The target is an SRPBCC family protein from Pedobacter: MKNQDIEITVLIKAPVTKIWNAISSVEEMKNWYFTLKDFKPVPGFKFKFWAGPDEKQYLHCCEVIDVEPLKRLSYTWRYEGFPGNSLVIWILEEQQNNHTLLILKHVDVETLKNEYPAFDPENFVAGWKSITHNLKEYAER

The starting design is a minibinder of 82 residues: SNPIIELIFSVVKILLEFLKELVEKGKLSPEEIKIFQNVADIVYDLLEEAREQAKTEEEKKEVKKLRKKLLKIFVKFNKNNQ

Structure prediction before any mutation:
Amino acid sequence: MKNQDIEITVLIKAPVTKIWNAISSVEEMKNWYFTLKDFKPVPGFKFKFWAGPDEKQYLHCCEVIDVEPLKRLSYTWRYEGFPGNSLVIWILEEQQNNHTLLILKHVDVETLKNEYPAFDPENFVAGWKSITHNLKEYAER
Amino acid sequence: SNPIIELIFSVVKILLEFLKELVEKGKLSPEEIKIFQNVADIVYDLLEEAREQAKTEEEKKEVKKLRKKLLKIFVKFNKNNQ
Repeated sequence: MKNQDIEITVLIKAPVTKIWNAISSVEEMKNWYFTLKDFKPVPGFKFKFWAGPDEKQYLHCCEVIDVEPLKRLSYTWRYEGFPGNSLVIWILEEQQNNHTLLILKHVDVETLKNEYPAFDPENFVAGWKSITHNLKEYAER
Repeated sequence: SNPIIELIFSVVKILLEFLKELVEKGKLSPEEIKIFQNVADIVYDLLEEAREQAKTEEEKKEVKKLRKKLLKIFVKFNKNNQ
């Protein structure tokens, strides 16, 4: 079961402080992530947003769980009206030359699977690869 | 009684009826989906406020009842708009 968790690693040629600001500020998120109405990196903060592949719209419901500035941010990830719950974890590891190793984990993603193909694990992998690529491009500019 | 939570309940009930009628149409147009999204977001915010304001067991039960109505509406919305 745990071998179905998603893990994506990306080397970003930018300092860890820049990456942290990019993943913890709603104003910066607009440039690379989903457009959130608000975001605070504080455990218990709840946020919701509409998004989906192929012009379909699903309501994502998330709650911040763990915050260690410059190192780790995690929030739950579920869909209103669908079964399952999961955890998204952003991990930042400082590297030489002011580079950052970004690790994205999506734990228990298999619990989100249902009768609709949009929730198949390979679609989540593709989505996170695109999102982490966008973060890399944003942060390296 | 808390007049703020009673106002919230009244508004939420109206908005839930609107959402229910909207999803009864079946598959929604892009414009109707935007309307559903906007109204659903308002209902979510109001229900979270009601949850925070609820003090009595009766108020807490009402919040749970309204949340269940919203969930049923979402199940139908999701089913119809694939």

The site spans strands and loops of the target. The strands contribute Trp50, Tyr58, Leu59 and Cys61, along with the basic Lys46, Lys48 and Arg78. The loops contribute Lys37, Lys56, Gln57, Glu80, Gly81, Phe82 and Tyr116.

Every structure and binding outcome here is a computer prediction, not a measurement. Each variant is compared with the reference, the best design up to that point. The first reference is the starting design, for which no reliable bound arrangement is predicted.

## Positions 37 and 38

With glutamine 37 to lysine and asparagine 38 to aspartate, the binder's hold is predicted to tighten. Both edits lie in helix 2, and a defined complex now emerges. The binder's Lys37 rests against the target's Trp50 and Gln57 and hydrogen-bonds to the latter, a good use of lysine's hydrocarbon stem and polar tip. Asp38 finds no lasting partner, though its share of the gain cannot be separated. Both edits enter the reference.

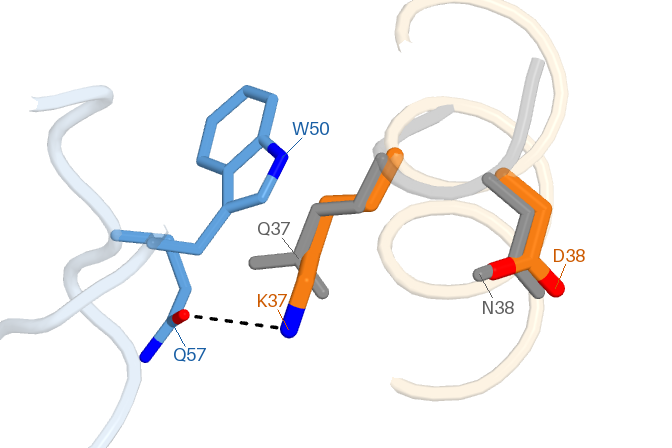
Glutamine 37 to lysine and asparagine 38 to aspartate near the target's Trp50 and Gln57, with old side chains gray, new ones orange and target residues blue. In every panel, a dashed line is a polar contact in that particular model; only those that persist from model to model count as bonds in the text.

## Position 71

Taken on its own, leucine 71 to lysine appears to favor predicted binding. In helix 3, the leucine grazes the target's Glu80 and Gly81, and the lysine only Glu80. A positive side chain plausibly suits this acidic neighbor, although no salt bridge forms. The gain comes despite the binder's Arg67 now lying near the like-charged Arg78 of the target. Lys71 is carried forward.

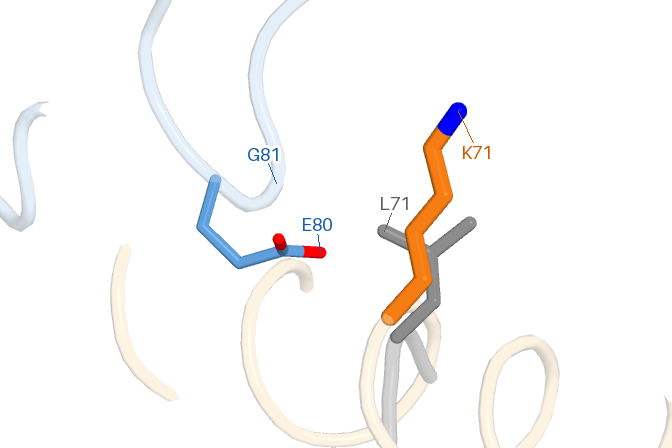
Leucine 71 to lysine, with the target's Glu80 and Gly81.

## Positions 34 and 78

The pairing of lysine 34 to glutamate and asparagine 78 to tyrosine is a predicted gain for binding. Position 34 stays clear of the target. In helix 3, Asn78 meets the target's Phe82 and hydrogen-bonds to the Glu80 backbone. Tyr78 keeps both interactions, adding contact with Tyr58 and a hydrogen bond to the Leu59 backbone.

An aromatic ring with a polar tip seems well matched here, though the edit is not tested alone. Meanwhile, the binder's Tyr44 gives up its contact with the target's Leu59 and its hydrogen bond to Glu80. Both edits are kept.

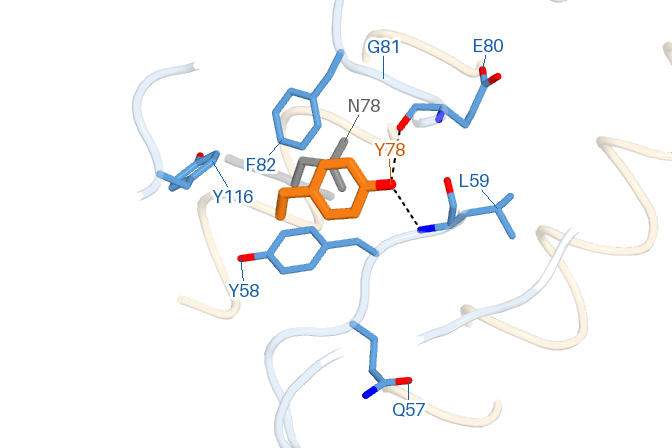
Asparagine 78 to tyrosine among target residues including Tyr58, Leu59, Glu80 and Phe82.

## Positions 48, 70 and 78

For glutamate 48 to tryptophan, leucine 70 to lysine and tyrosine 78 to phenylalanine, the prediction is strongly unfavorable. No dependable complex remains. Tryptophan cannot replace the salt bridge from Glu48 to the target's Lys46, and phenylalanine lacks the hydroxyl with which Tyr78 can bond to the target's backbone. Leu70 only skims the target's Glu80 in the reference. Either polar loss could matter, and the variant is dropped.

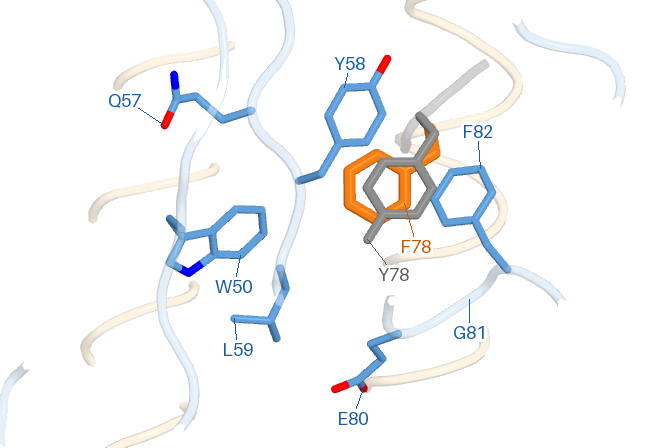
Tyrosine 78 to phenylalanine, with the target's Tyr58, Leu59, Glu80 and Phe82.

## Positions 37, 67 and 81

With lysine 37 to methionine, arginine 67 to tyrosine and asparagine 81 to glutamate, the binder is predicted to be far poorer than the reference. Its placement becomes uncertain. Methionine lacks the amine that bonds to the target's Gln57, while tyrosine forfeits Arg67's salt bridge to the target's Glu80. Asn81 lightly touches the target's Glu55 and Lys56, so a charge there meets mixed neighbors. None of the edits is retained.

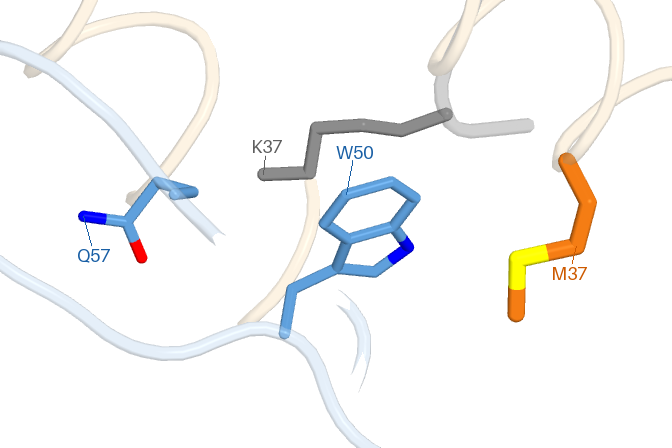
Lysine 37 to methionine beside the target's Trp50 and Gln57.

## Position 60

Once lysine 60 is changed to glutamate, the predicted hold loosens. Neither side chain at this helix 3 position makes lasting contact with the target, so the contacts do not explain the loss. Lys60 stays.

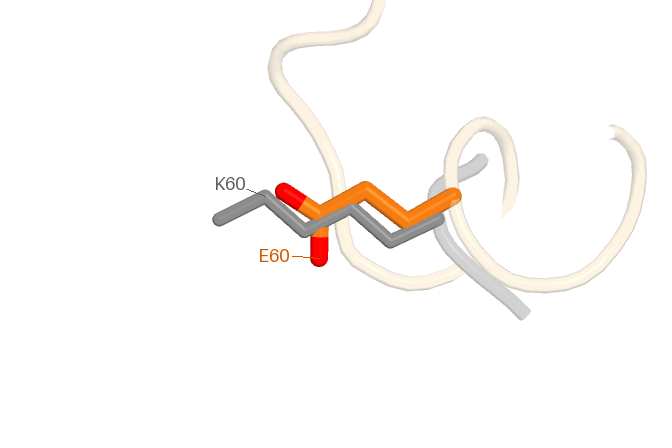
Lysine 60 to glutamate, with no target residue near enough to draw.

## Positions 71 and 74

Taken together, lysine 71 to isoleucine and phenylalanine 74 to leucine appear to disfavor predicted binding sharply. The model no longer settles on a complex. In the reference, Lys71 lies against the target's Gly81, and Phe74 covers Trp50, Leu59 and Glu80. The edits remove a charge and shrink a hydrophobic contact at once, leaving the cause open. The reference stands.

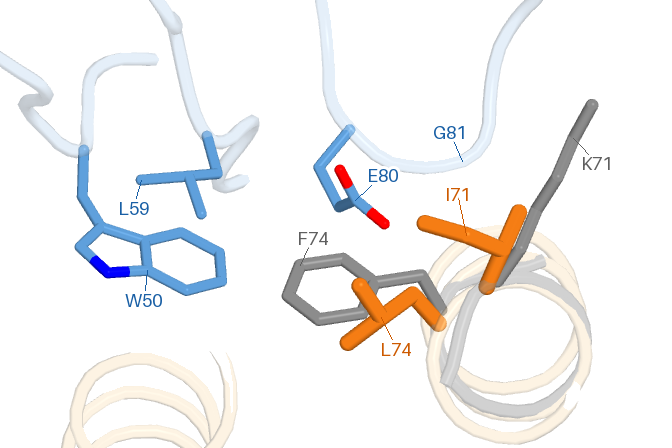
Lysine 71 to isoleucine and phenylalanine 74 to leucine, overlaid on the reference pose with the target's Trp50, Leu59, Glu80 and Gly81.

## Positions 74 and 79

The combination of phenylalanine 74 to methionine and lysine 79 to methionine is a predicted loss for binding. Met74 reaches the same target residues as the ring it replaces: Trp50, Leu59 and Glu80. Position 79 brushes the target's Tyr116 either way. The unchanged contacts offer no explanation, and neither edit is adopted.

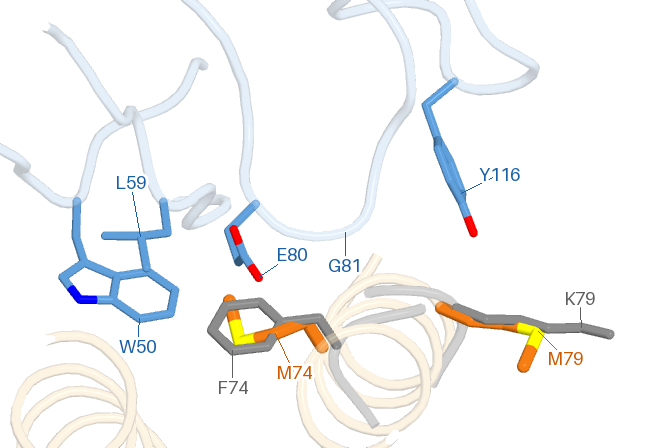
Phenylalanine 74 and lysine 79, each changed to methionine, with the target's Trp50, Leu59, Glu80 and Tyr116.

## Positions 44 and 45

For tyrosine 44 to lysine with aspartate 45 to glutamate, the computed effect is strongly unfavorable. The binder has no clear placement. In the reference, Tyr44 of helix 2 nestles against the target's Lys48, Cys61 and Glu80 and hydrogen-bonds to Arg78, while Asp45 forms a salt bridge with Lys48. Glutamate preserves that charge, but lysine trades a broad ring for a positive charge near two basic residues, making it the likelier cause. Both edits are set aside.

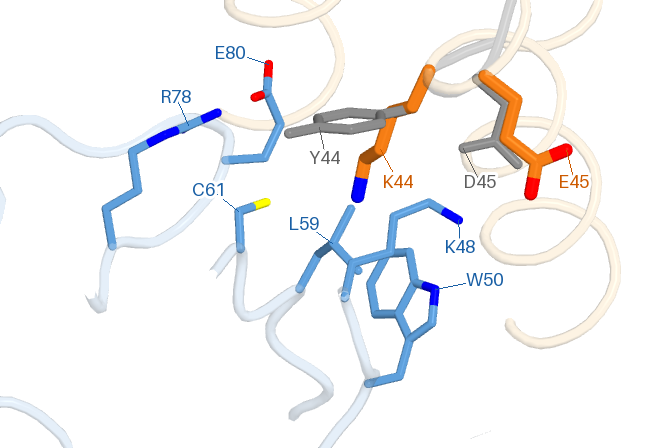
Tyrosine 44 to lysine and aspartate 45 to glutamate, overlaid on the reference pose with the target's Lys48, Cys61, Arg78 and Glu80.

## Positions 37, 75 and 82

Lysine 37 to leucine, valine 75 to leucine and glutamine 82 to tryptophan give what is likely a far poorer binder in the model. No trustworthy complex is found. Leu37 cannot hydrogen-bond to the target's Gln57, and Leu75 adds bulk where valine meets the target's Gly81. The terminal Gln82, which bonds to the target's Tyr58 and leans on Tyr116, gives way to a much larger ring. Any of these could contribute, and the reference is unchanged.

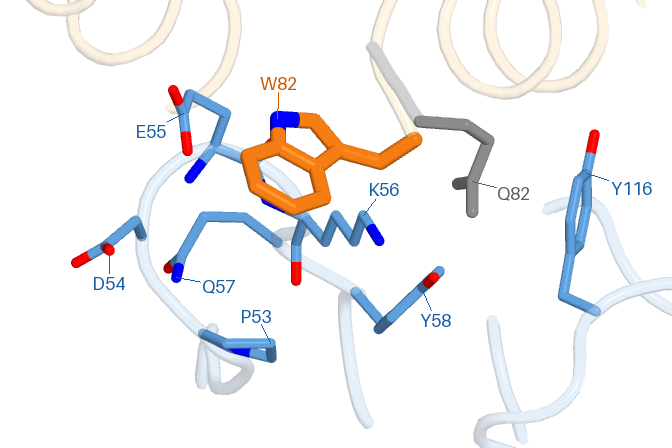
Glutamine 82 to tryptophan, overlaid on the reference pose near the target's Gln57, Tyr58 and Tyr116.

## Positions 71 and 74 again

With lysine 71 to valine and phenylalanine 74 to leucine, the hold is predicted to loosen greatly. The contacts of Lys71 with the target's Gly81, and of Phe74 with Trp50, Leu59 and Glu80, give way to an unresolved arrangement. Valine, like isoleucine, is uncharged and branched near the backbone, but Leu74 accompanies both, so this variant cannot assign the cause. It is discarded.

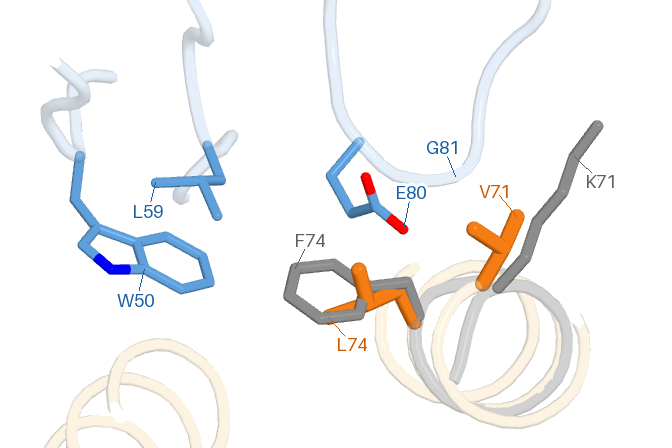
Lysine 71 to valine and phenylalanine 74 to leucine, overlaid on the reference pose with the target's Trp50, Leu59, Glu80 and Gly81.

## Positions 10, 74 and 75

Taken as a set, serine 10 to lysine, phenylalanine 74 to leucine and valine 75 to asparagine appear to favor predicted binding. Position 10, in helix 1, has no steady target partner. Leu74 still meets the target's Trp50 and Glu80 but loses Leu59. Asn75 keeps valine's contact with the target's Gly81 and adds a hydrogen bond to its backbone, and the binder's Lys71 now rests against Glu80.

Glycine leaves its backbone accessible, which plausibly suits a small amide. Leucine is evidently tolerated at 74 in this setting, so suspicion for the two earlier Leu74 variants shifts toward the removal of Lys71. All three edits join the reference.

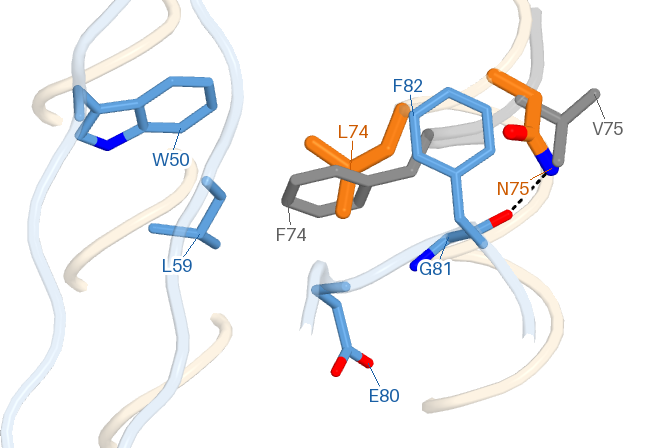
Phenylalanine 74 to leucine and valine 75 to asparagine, with the target's Trp50, Leu59, Glu80 and Gly81.

## Positions 45, 78 and 82

The set of aspartate 45 to alanine, tyrosine 78 to phenylalanine and glutamine 82 to leucine is a large predicted loss for binding. The complex becomes ill-defined. Each edit strips a polar group engaged with the target: Asp45 pairs with Lys48, Tyr78 bonds to the backbone of Leu59 and Glu80, and Gln82 bonds to Tyr58. Hydrophobic surface alone seems a poor substitute, and the edits are left behind.

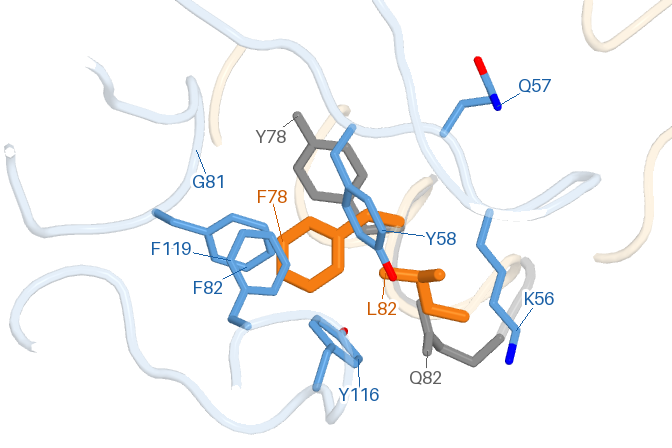
Tyrosine 78 to phenylalanine and glutamine 82 to leucine, overlaid on the reference pose with the target's Tyr58, Phe82 and Tyr116.

## Positions 36, 48 and 79

Against this target, phenylalanine 36 to tyrosine, glutamate 48 to serine and lysine 79 to methionine are computed to be highly unfavorable. Tyr36 retains contact with the target's Trp50, and position 79 still grazes Tyr116, but Ser48 loses the salt bridge to the target's Lys46.

Hydrogen bonds from the binder's Tyr44 to the target's Arg78, and from Asn75 to Gly81, also vanish. The binder's Lys27 gains a salt bridge to Glu55, its Phe77 meets Gln57, and its Arg51 leaves the like-charged Lys46, yet these do not compensate. The pattern suggests a shifted binder, and the reference stands.

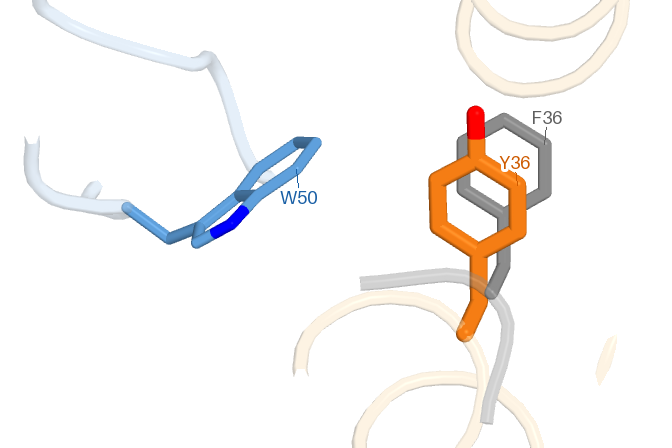
Phenylalanine 36 to tyrosine beside the target's Trp50.

## Positions 44 and 79

Carrying tyrosine 44 to arginine and lysine 79 to methionine, the binder is expected to fall far below the reference. No convincing complex forms. Lys79 has only a glancing contact with the target's Tyr116 to lose, whereas Tyr44 engages Lys48, Cys61, Arg78 and Glu80. As with lysine, a positive charge at 44 probably clashes with the target's basic residues, though Met79 may contribute. Neither edit is kept.

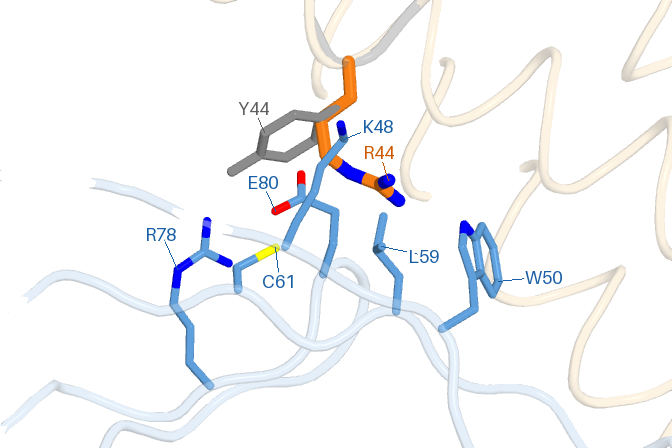
Tyrosine 44 to arginine, overlaid on the reference pose with the target's Lys48, Cys61, Arg78 and Glu80.

## Positions 30, 67 and 81

With proline 30 to alanine, arginine 67 to phenylalanine and asparagine 81 to leucine, predicted binding holds about level. Position 30 remains without a target partner. Phe67 replaces the salt bridge to the target's Glu80 with a faint contact, while position 81 moves from grazing Lys56 to lying against Gln57. The binder's Tyr78 also reaches Gln57, and its Arg51 no longer sits near the target's Lys46. Gains may offset the lost bridge, or that bridge may matter little. The reference is retained.

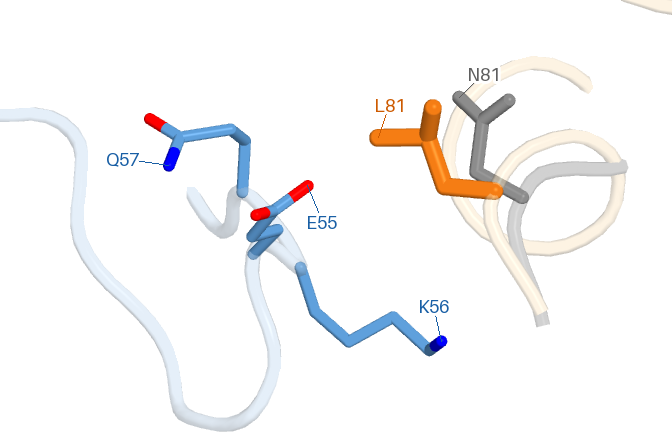
Asparagine 81 to leucine near the target's Glu55, Lys56 and Gln57.

## Positions 37, 41 and 75

Together, lysine 37 to arginine, aspartate 41 to serine and asparagine 75 to leucine appear strongly to disfavor predicted binding. The binder's position is again unresolved. In the reference, Asp41 forms a salt bridge with the target's own Lys37, contacts Lys48 and hydrogen-bonds to Trp50, roles that a short, neutral serine is unlikely to fill. Leu75 cannot offer a side-chain hydrogen bond to the target's Gly81. The binder's Arg37 preserves charge but brings a bulkier tip toward the target's Trp50 and Gln57. The variant is not adopted.

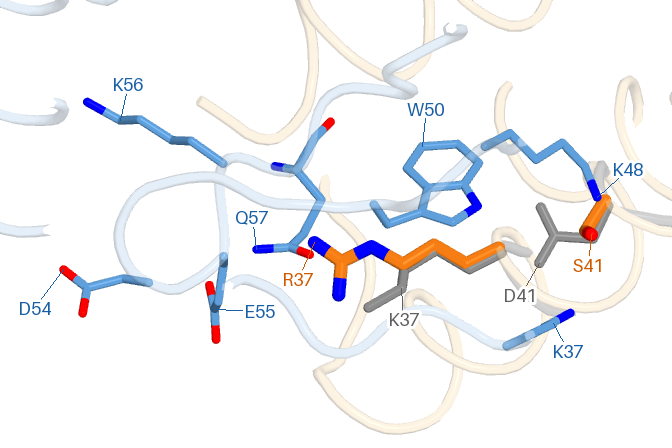
Lysine 37 to arginine and aspartate 41 to serine, overlaid on the reference pose with the target's Lys37, Lys48, Trp50 and Gln57.

## What the predictions favor

The best design overall is the variant that introduces Lys10, Leu74 and Asn75, on top of Glu34, Lys37, Asp38, Lys71 and Tyr78. It is predicted to bind far better than the start, through a confidently modelled interface.

Its sequence is: SNPIIELIFKVVKILLEFLKELVEKGKLSPEEIEIFKDVADIVYDLLEEAREQAKTEEEKKEVKKLRKKLKKILNKFYKNNQ

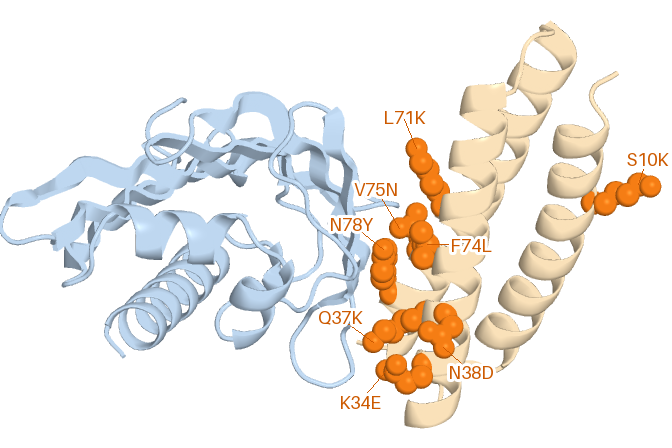
The final complex, with the target pale blue, the binder pale orange and side chains that differ from the start as orange spheres.

The predictions favor two helices that enclose the target's Trp50 with the binder's Phe36, Ala40, Leu74, Phe77 and the stem of Lys37, whose tip bonds to Gln57. Along helix 2, they favor acids at 41, 45 and 48, facing the target's Lys37, Lys48 and Lys46 respectively, and tyrosine at 44 to cover Cys61 and bond to Arg78.

Along helix 3, the preferred side chains serve the target's Glu80 and Gly81: lysine at 71, a small amide at 75 and tyrosine at 78, which combines backbone hydrogen bonds with contacts to Tyr58, Phe82 and Tyr116. The binder's Gln82 adds a hydrogen bond to Tyr58, while its Arg67 salt bridge appears replaceable.

The predictions argue against a positive charge at 44, removal of the helix 2 acids, and nonpolar replacements for Lys37, Lys71, Asn75 or Gln82. The same goes for losing the Tyr78 hydroxyl, although all these warnings rest on combined edits. Even away from the interface, reversing the charge of Lys60 lowers predicted binding.